Mutating a minibinder against a microsporidian RNA polymerase

The starting design is an 80-residue minibinder that lays one strand alongside a strand of its target and rests side chains against a neighbouring target helix. The target is a DNA-directed RNA polymerase from Microsporidia, possibly just one domain of it.

Target sequence: MDSGDASSIDESSDNNVEVIEKMVAEVKVENAERRTLPRMTKYEKAHVLGVRASQLSAGAPPFVDIGNESNPLKIAGLELNEKKIPFIIRRRLPDGSFEDWAIDELLVPGVDFQ

Starting binder sequence: SDDDDDETLILPIPLKLPGFDDGFRLIVPMQVSIENFESDKKIALAAGDDMGSEKAKKKVERILDKLEKRFEKLKKKRAQ

The predicted pose of the binder on its target:
Amino acid sequence: MDSGDASSIDESSDNNVEVIEKMVAEVKVENAERRTLPRMTKYEKAHVLGVRASQLSAGAPPFVDIGNESNPLKIAGLELNEKKIPFIIRRRLPDGSFEDWAIDELLVPGVDFQ
Amino acid sequence: SDDDDDETLILPIPLKLPGFDDGFRLIVPMQVSIENFESDKKIALAAGDDMGSEKAKKKVERILDKLEKRFEKLKKKRAQ
């Protein structure tokens, strides 16, 4: 059921480079019609923090005040606590459609709930 | 601006959860600019390495290679 998990060819103009999946005509659920819970799962949280920590280790500037913190994973945690990580979580639904959730739209485990 | 090309990479991060058909992907928007290309490339490659897929890593590398060539052409046009 999963069609390619790498980037895809974009239909946009030549001045923009976006990579869009083209192997399956997946339908985006409009934000007002999203059906999944507005809670980040522990799995989603772990992956967000991991990718962000890798970016920070490679020299990405933090989005929040980090004081004297130097550990990339802890810095990513600070960013997530303030919901300043600009990632989108794309949830694939059983019917083949998908929902896009921005980090600031989600309740975060360990921050907003248990 | 129209004269300075900045590109946003969308890096889909595939994640397969054990025993589930309803996985998720991360979309990682990254600005990759002509002026900061080498540092932006390093950050993009680090994110791609963490995706856990050799296909995703190679795709990010190909996108960055194509973007680099476009930026070099634009630098030459702007210099004239």
């Amino acid at each position: 059921m999963d069609s390619g998990d790498a980037s895809s060819i974009d239909e946009s103009s030549d001045n923009n480079v976006e990579v869009i999946e083209k192997m399956v005509a997946e339908v985006k659920v409009e934000n007002a019609e999203r059906r999944t819970l507005p809670r980040m799962t522990k799995y989603e949280k772990a992956h967000v923090l991991g990718v962000r920590a890798s970016q920070l280790s490679a020299g990405a500037p933090p989005f929040v005040d980090i004081g004297n913190e130097s550990n990339p994973l802890k810095i990513a945690g600070l960013e997530l606590n303030e919901k300043k990580i600009p990632f989108i979580i794309r949830r694939r639904l059983p019917d083949g459609s998908f929902e896009d959730w921005a980090i600031d739209e989600l309740l975060v485990p360990g921050v907003d709930f248990q | 601006s129209d004269d300075d090309d900045d590109e946003t990479l969308i890096l889909p991060i595939p994640l397969k959860l054990p025993g589930f058909d309803d996985g998720f992907r991360l979309i990682v928007p990254m600005q990759v600019s002509i002026e900061n290309f080498e540092s932006d490339k390093k950050i993009a490659l680090a994110a791609g390495d963490d995706m856990g897929s050799e296909k995703a890593k190679k795709k990010v590398e190909r996108i960055l290679d194509k973007l680099e060539k476009r930026f070099e052409k634009l630098k030459k046009k702007r210099a004239q």

Binder residues Gly23, Arg25 and Ile27 pair through their backbones with target Arg92, Arg90 and Ile88. Binder Phe24 and Leu26 cover the patch around target His47 and Ile89, while the binder's first helix lies near target Ser54 and Gln55. Below, residues belong to the binder unless marked as the target's.

All structures and outcomes here are computed predictions, with nothing measured in a lab. Each round compares a variant with the reference, the best design so far.

Would you expect Thr8→Val + Ile13→Leu to destabilise the complex?

Result: Yes, it is predicted to be far less stable, and both mutations are dropped. In the reference's first strand, Thr8 has no steady target contact and Ile13 only grazes target His47. The variant cannot be placed reliably, so contacts neither explain the loss nor single out either mutation.

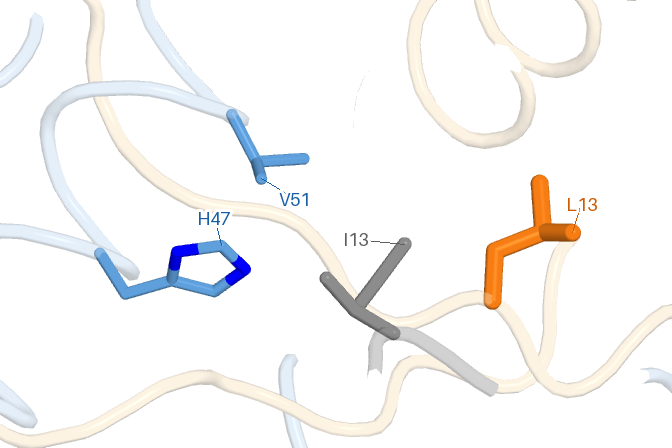
Ile13→Leu overlaid on the earlier pose, with the old side chain gray, the new one orange, and target His47 and Val51 blue. Each close-up shows one of several predicted models, with close polar atoms joined by dashes; only those that persist from model to model count as bonds in the text.

Does Asp50→Leu retain, exceed or fall short of the reference's binding?

Result: Its predicted binding exceeds it, making this the new reference. Asp50, in the first helix, hydrogen-bonds to target Ser54 and the backbone of target Val51, whereas leucine rests against that valine. The pose shifts: Ile13 also reaches the valine, and the Ile13 and Pro14 backbones bond to target His47. A nonpolar side chain probably suits this patch better than a charge.

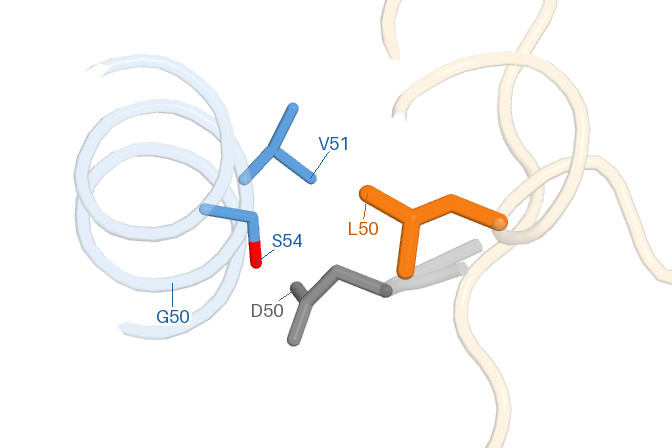
Asp50→Leu beside target Gly50, Val51 and Ser54.

Is the Glu7→Val variant worse at binding than the reference?

Result: No, it is predicted to be better and is carried forward. Glu7, in the first strand, has no lasting partner, but valine touches target Asn16 and Glu18. The pose shifts again, pairing the Thr8 backbone with those residues, although backbone bonds to target His47 and Arg92 are lost. Valine favours strands, and removing a negative charge near target Glu18 may also ease the pairing.

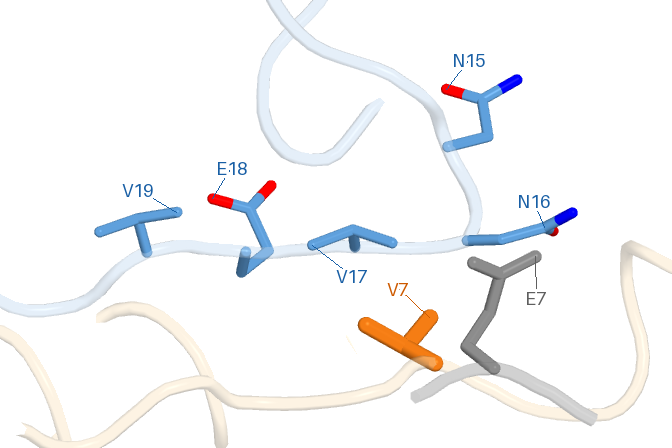
Glu7→Val beside the target stretch from Asn15 to Val19.

Would the binder bind better or worse after Pro14→Ser?

Result: Worse, by prediction, so proline stays. This loop proline merely brushes target His47, and serine makes no steady contact. Elsewhere, Phe24 gains contacts, but Lys16 loses its backbone bond to target His47 and Val7 leaves target Glu18. Proline's rigidity may help hold the loop in shape.

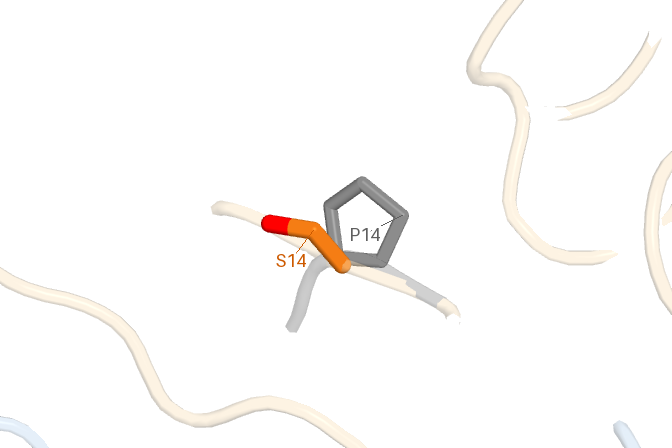
Pro14→Ser, with no target residue near enough to draw.

Would you expect Asp6→Val + Leu15→Pro to destabilise the complex?

Result: No, the complex is predicted to be stabilised, and both mutations join the reference. Old and new residues alike skim target Asn16 at strand position 6 and lean on target His47 at loop position 15. The Ile13 and Pro14 backbones regain their bonds to that histidine as Lys16 loses its own. Phe20 replaces Pro18 against target Tyr43, and Val7 leaves target Glu18. A stiffer loop or a more favourable strand could be responsible, but the mutations are not tested separately.

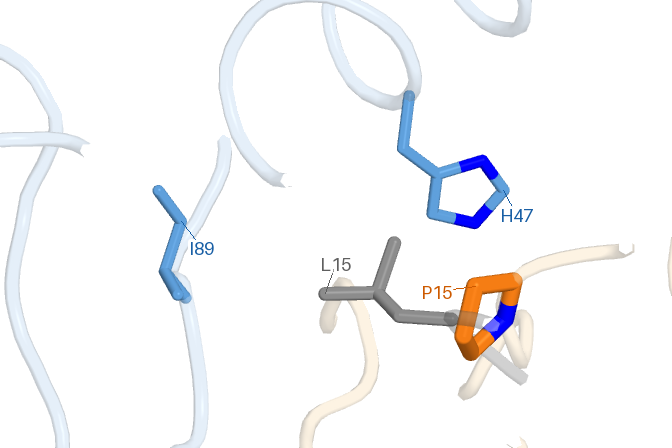
Leu15→Pro beside target His47 and Ile89.

Does Arg70→Lys retain, exceed or fall short of the reference's binding?

Result: It is expected to retain it, and the reference stands. Arg70, in the second helix, hydrogen-bonds to target Asn16. Lysine keeps the charge but loses the bond, which therefore seems to contribute little.

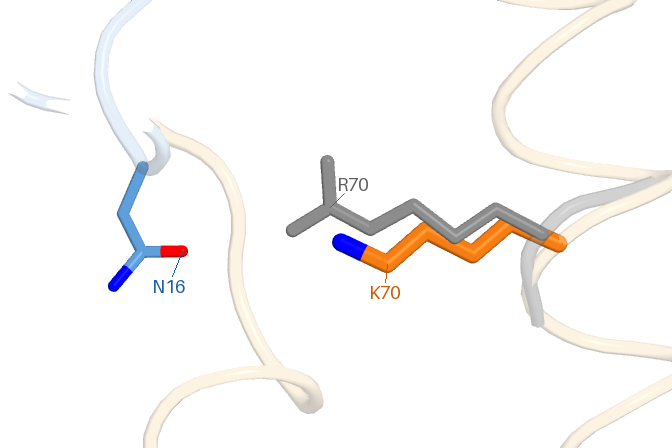
Arg70→Lys near target Asn16.

Is the Ile63→Tyr variant worse at binding than the reference?

Result: No, it is modelled as about equivalent and is not kept. Either side chain reaches from the second helix to target Glu18, so the larger ring apparently adds nothing useful.

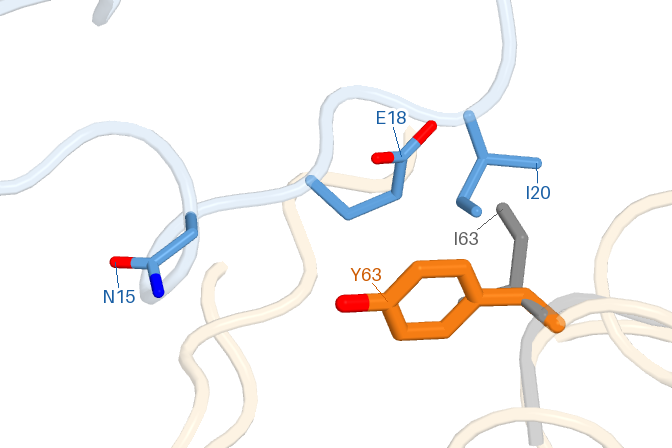
Ile63→Tyr with target Asn15, Glu18 and Ile20.

Would the binder bind better or worse after Arg25→Glu?

Result: Neither, as predicted binding is similar, and arginine stays. Glutamate preserves the second strand's backbone bond to target Arg90 and touches target Met23, while Leu9 reaches target Ile20. The charge reversal is probably tolerated because this position works through its backbone.

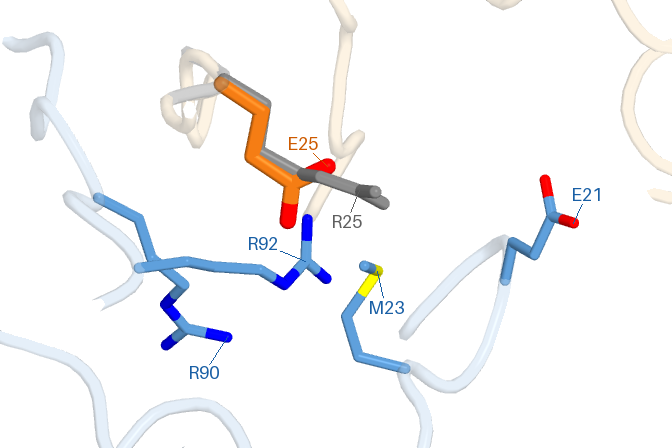
Arg25→Glu among target Glu21, Met23, Arg90 and Arg92.

Would you expect Leu9→Tyr to destabilise the complex?

Result: Yes, computed stability falls, so leucine remains. Leu9, in the first strand, lies against target Glu18. Tyrosine keeps that contact and adds target Ile20, but Ile63 loses its hold on target Glu18. The ring may crowd its neighbours, a reminder that touching more of the target need not help.

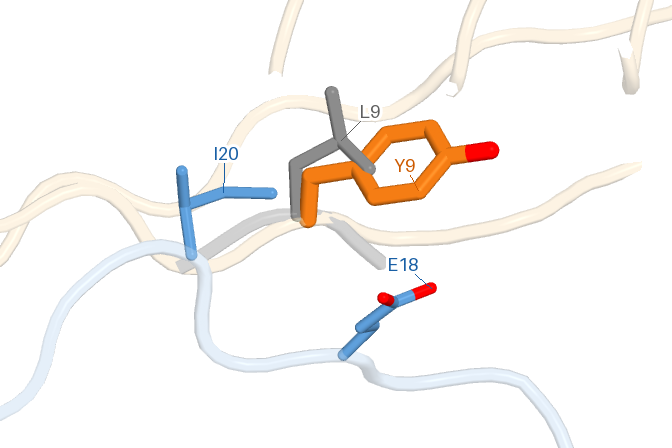
Leu9→Tyr beside target Glu18 and Ile20.

Does Arg70→Asn retain, exceed or fall short of the reference's binding?

Result: Predicted binding is retained, and the reference is unchanged. The shorter, neutral asparagine gives up the hydrogen bond to target Asn16, as lysine does. Neither the bond nor the positive charge appears necessary.

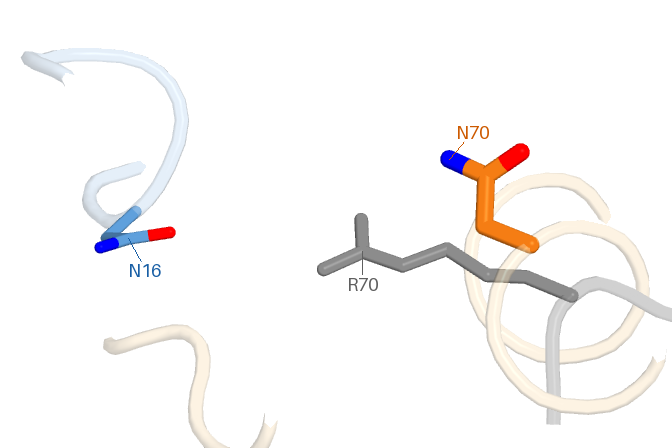
Arg70→Asn near target Asn16.

Is the Met30→Gln variant worse at binding than the reference?

Result: No, it is predicted to be comparable, and methionine stays. Both side chains only graze target Gln55 from the second strand, so polarity here probably matters little. Leu9 picks up target Ile20 without evident benefit.

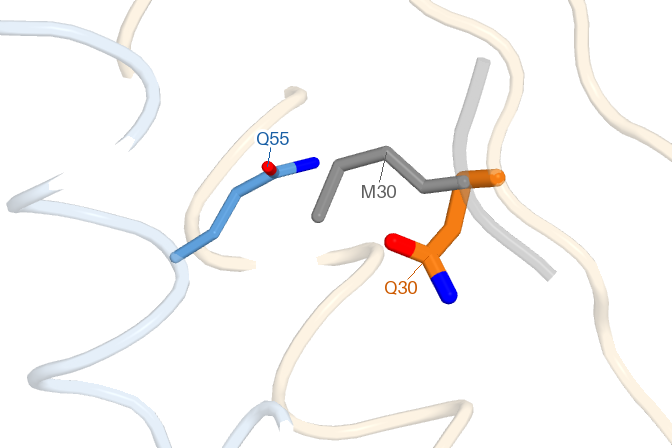
Met30→Gln near target Gln55.

Would the binder bind better or worse after Arg25→Tyr?

Result: Neither, with computed binding about level, so the mutation is set aside. Tyrosine keeps the backbone bond and spreads over target Met23, Arg90 and Arg92, while Pro12 and Phe24 also gain contacts. As with glutamate, backbone pairing seems to matter more than the side chain.

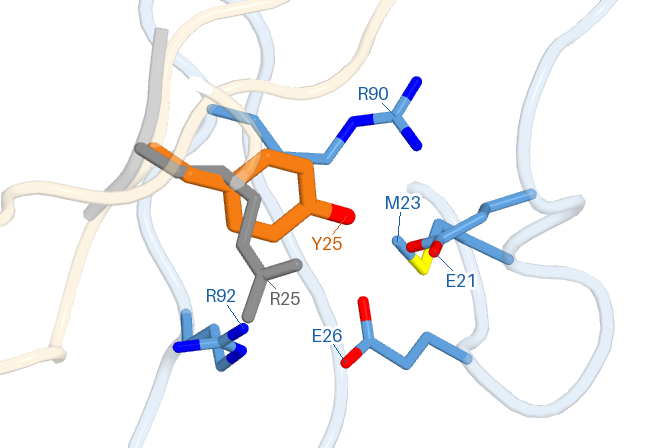
Arg25→Tyr among target Glu21, Met23, Glu26, Arg90 and Arg92.

Would you expect Thr8→Glu + Phe24→Arg to destabilise the complex?

Result: No, predicted stability stays about the same, and neither is adopted. Glu8 maintains the backbone pairing with target Asn16 and Glu18. Phe24 covers target Tyr43, Glu44, His47 and Ile89, whereas arginine only brushes target Arg90, and Ile13 and Gly23 lose their backbone bonds to the target. The contacts do not explain why this costs so little, and one mutation could be offsetting the other.

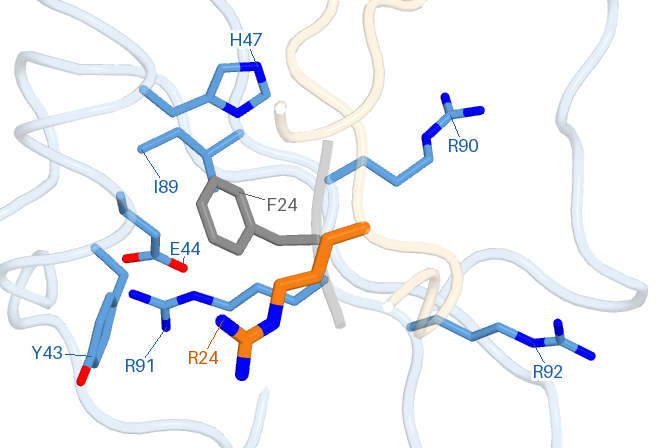
Phe24→Arg with target Tyr43, Glu44, His47 and Ile89 through Arg92.

Does Leu26→Phe + Lys59→Asp retain, exceed or fall short of the reference's binding?

Result: It is predicted to fall far short and is discarded. Leu26 nestles among target His47, Val48, Val51, Phe87 and Ile89, and phenylalanine trades target Phe87 for target Glu44. Lys59, in the second helix, lies along target Ile20 and bonds to its backbone, but aspartate hardly reaches it. Pro12, Ile13 and Phe24 lose contacts too. Excess bulk at 26, a short acidic side chain at 59, or both could be the cause.

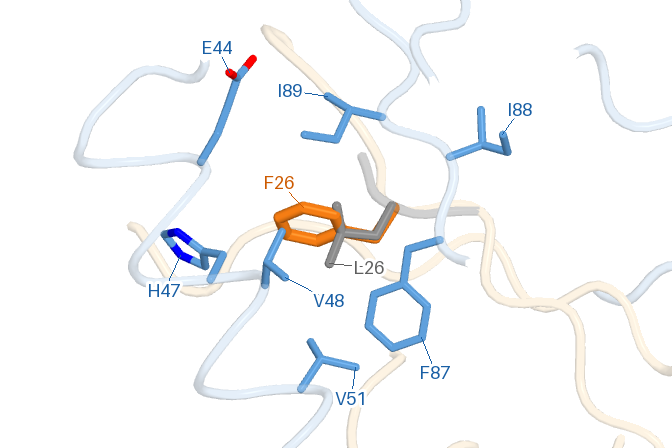
Leu26→Phe among target Glu44, His47, Val48, Val51, Phe87 and Ile89.

Is the Phe20→Tyr variant worse at binding than the reference?

Result: No, it is modelled as roughly equal, and the reference holds. Tyrosine gives up this loop's contact with target Tyr43, while Lys59 gains a bond to the backbone of target Val19. The loop contact may be minor, or the changes may cancel.

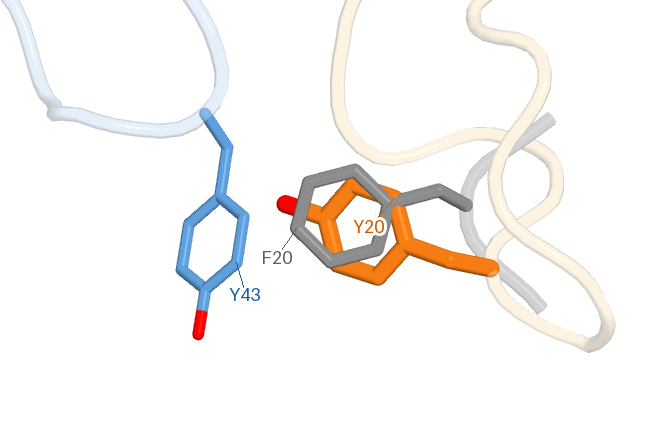
Phe20→Tyr near target Tyr43.

Would the binder bind better or worse after Phe20→His?

Result: Neither, as expected binding is much the same, and phenylalanine stays. The smaller, more polar histidine also lets go of target Tyr43, this time with no gain elsewhere. That suggests the contact is dispensable.

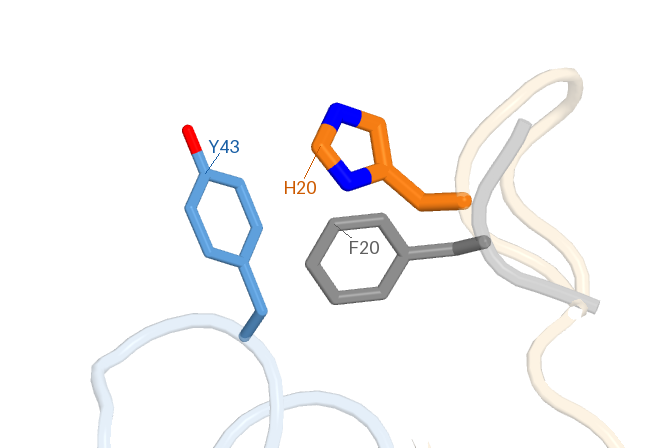
Phe20→His near target Tyr43.

Would you expect Asp22→Ile to destabilise the complex?

Result: No, computed stability is similar, and aspartate is retained. Isoleucine cannot form this loop position's salt bridge with target Arg92, but neighbouring Asp21 takes it over, which may cushion the loss. Phe20 leaves target Tyr43, and Lys59 bonds to the backbone of target Val19.

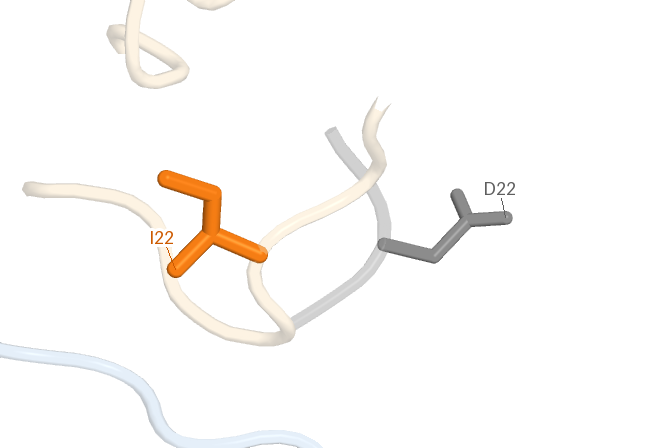
Asp22→Ile with the old binder overlaid on the new pose and no target residue near enough to draw.

Does Ala47→Leu retain, exceed or fall short of the reference's binding?

Result: It is predicted to exceed it and becomes the reference. In the current pose, Ala47 on the first helix has no steady target contact, while leucine reaches target Gln55. The longer nonpolar side chain plausibly fills a gap between the helices. The gain comes even though Phe20 parts from target Tyr43.

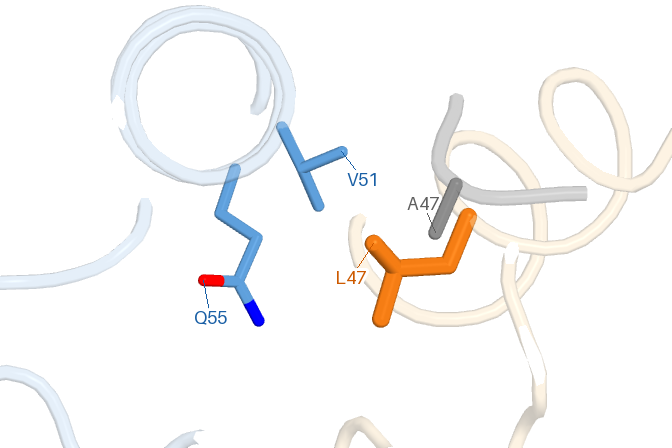
Ala47→Leu beside target Val51 and Gln55.

The best design in the series carries Asp6→Val + Glu7→Val + Leu15→Pro + Ala47→Leu + Asp50→Leu. Its interface is confidently modelled, and it is predicted to bind far better than the start.

Final binder sequence: SDDDDVVTLILPIPPKLPGFDDGFRLIVPMQVSIENFESDKKIALALGDLMGSEKAKKKVERILDKLEKRFEKLKKKRAQ

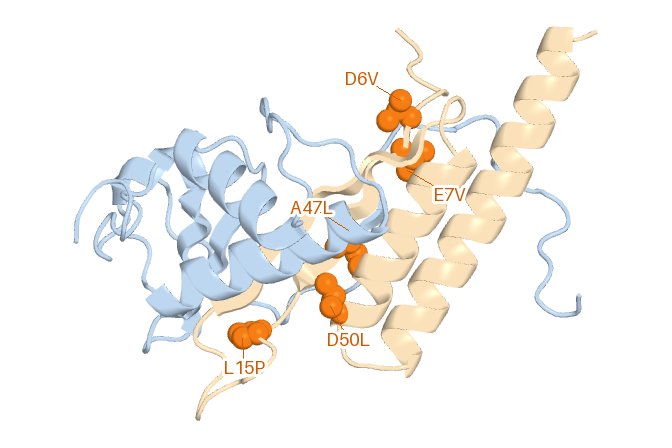
The whole final complex, with the target pale blue, the binder pale orange and side chains that differ from the start as orange spheres.

For this target, the predictions favour backbone pairing along both binder strands: Thr8 and Ile10 with target Asn16, Glu18 and Ile20, and Arg25 and Ile27 with target Arg90 and Ile88. Valine is preferred to glutamate at 7, perhaps for supporting the strand, since its own contacts do not persist. The loop does better with proline than serine at 14, where the backbone bonds to target His47, while Val6 and Pro15 are supported only as a pair.

Against the target helix, the predictions favour aliphatic side chains, most clearly leucine at 50 on target Val51 and at 47 on target Gln55. Leu26 sits between the target's helix and strand, Ile43 covers the end of that helix, and Lys59 holds target Ile20, though none is tested alone.

The changes to avoid are aspartate at 50, tyrosine at 9, serine at 14, and the pairs Thr8→Val + Ile13→Leu and Leu26→Phe + Lys59→Asp. Positions 20, 22, 25, 30, 63 and 70 accept the mutations tried with little predicted change in binding.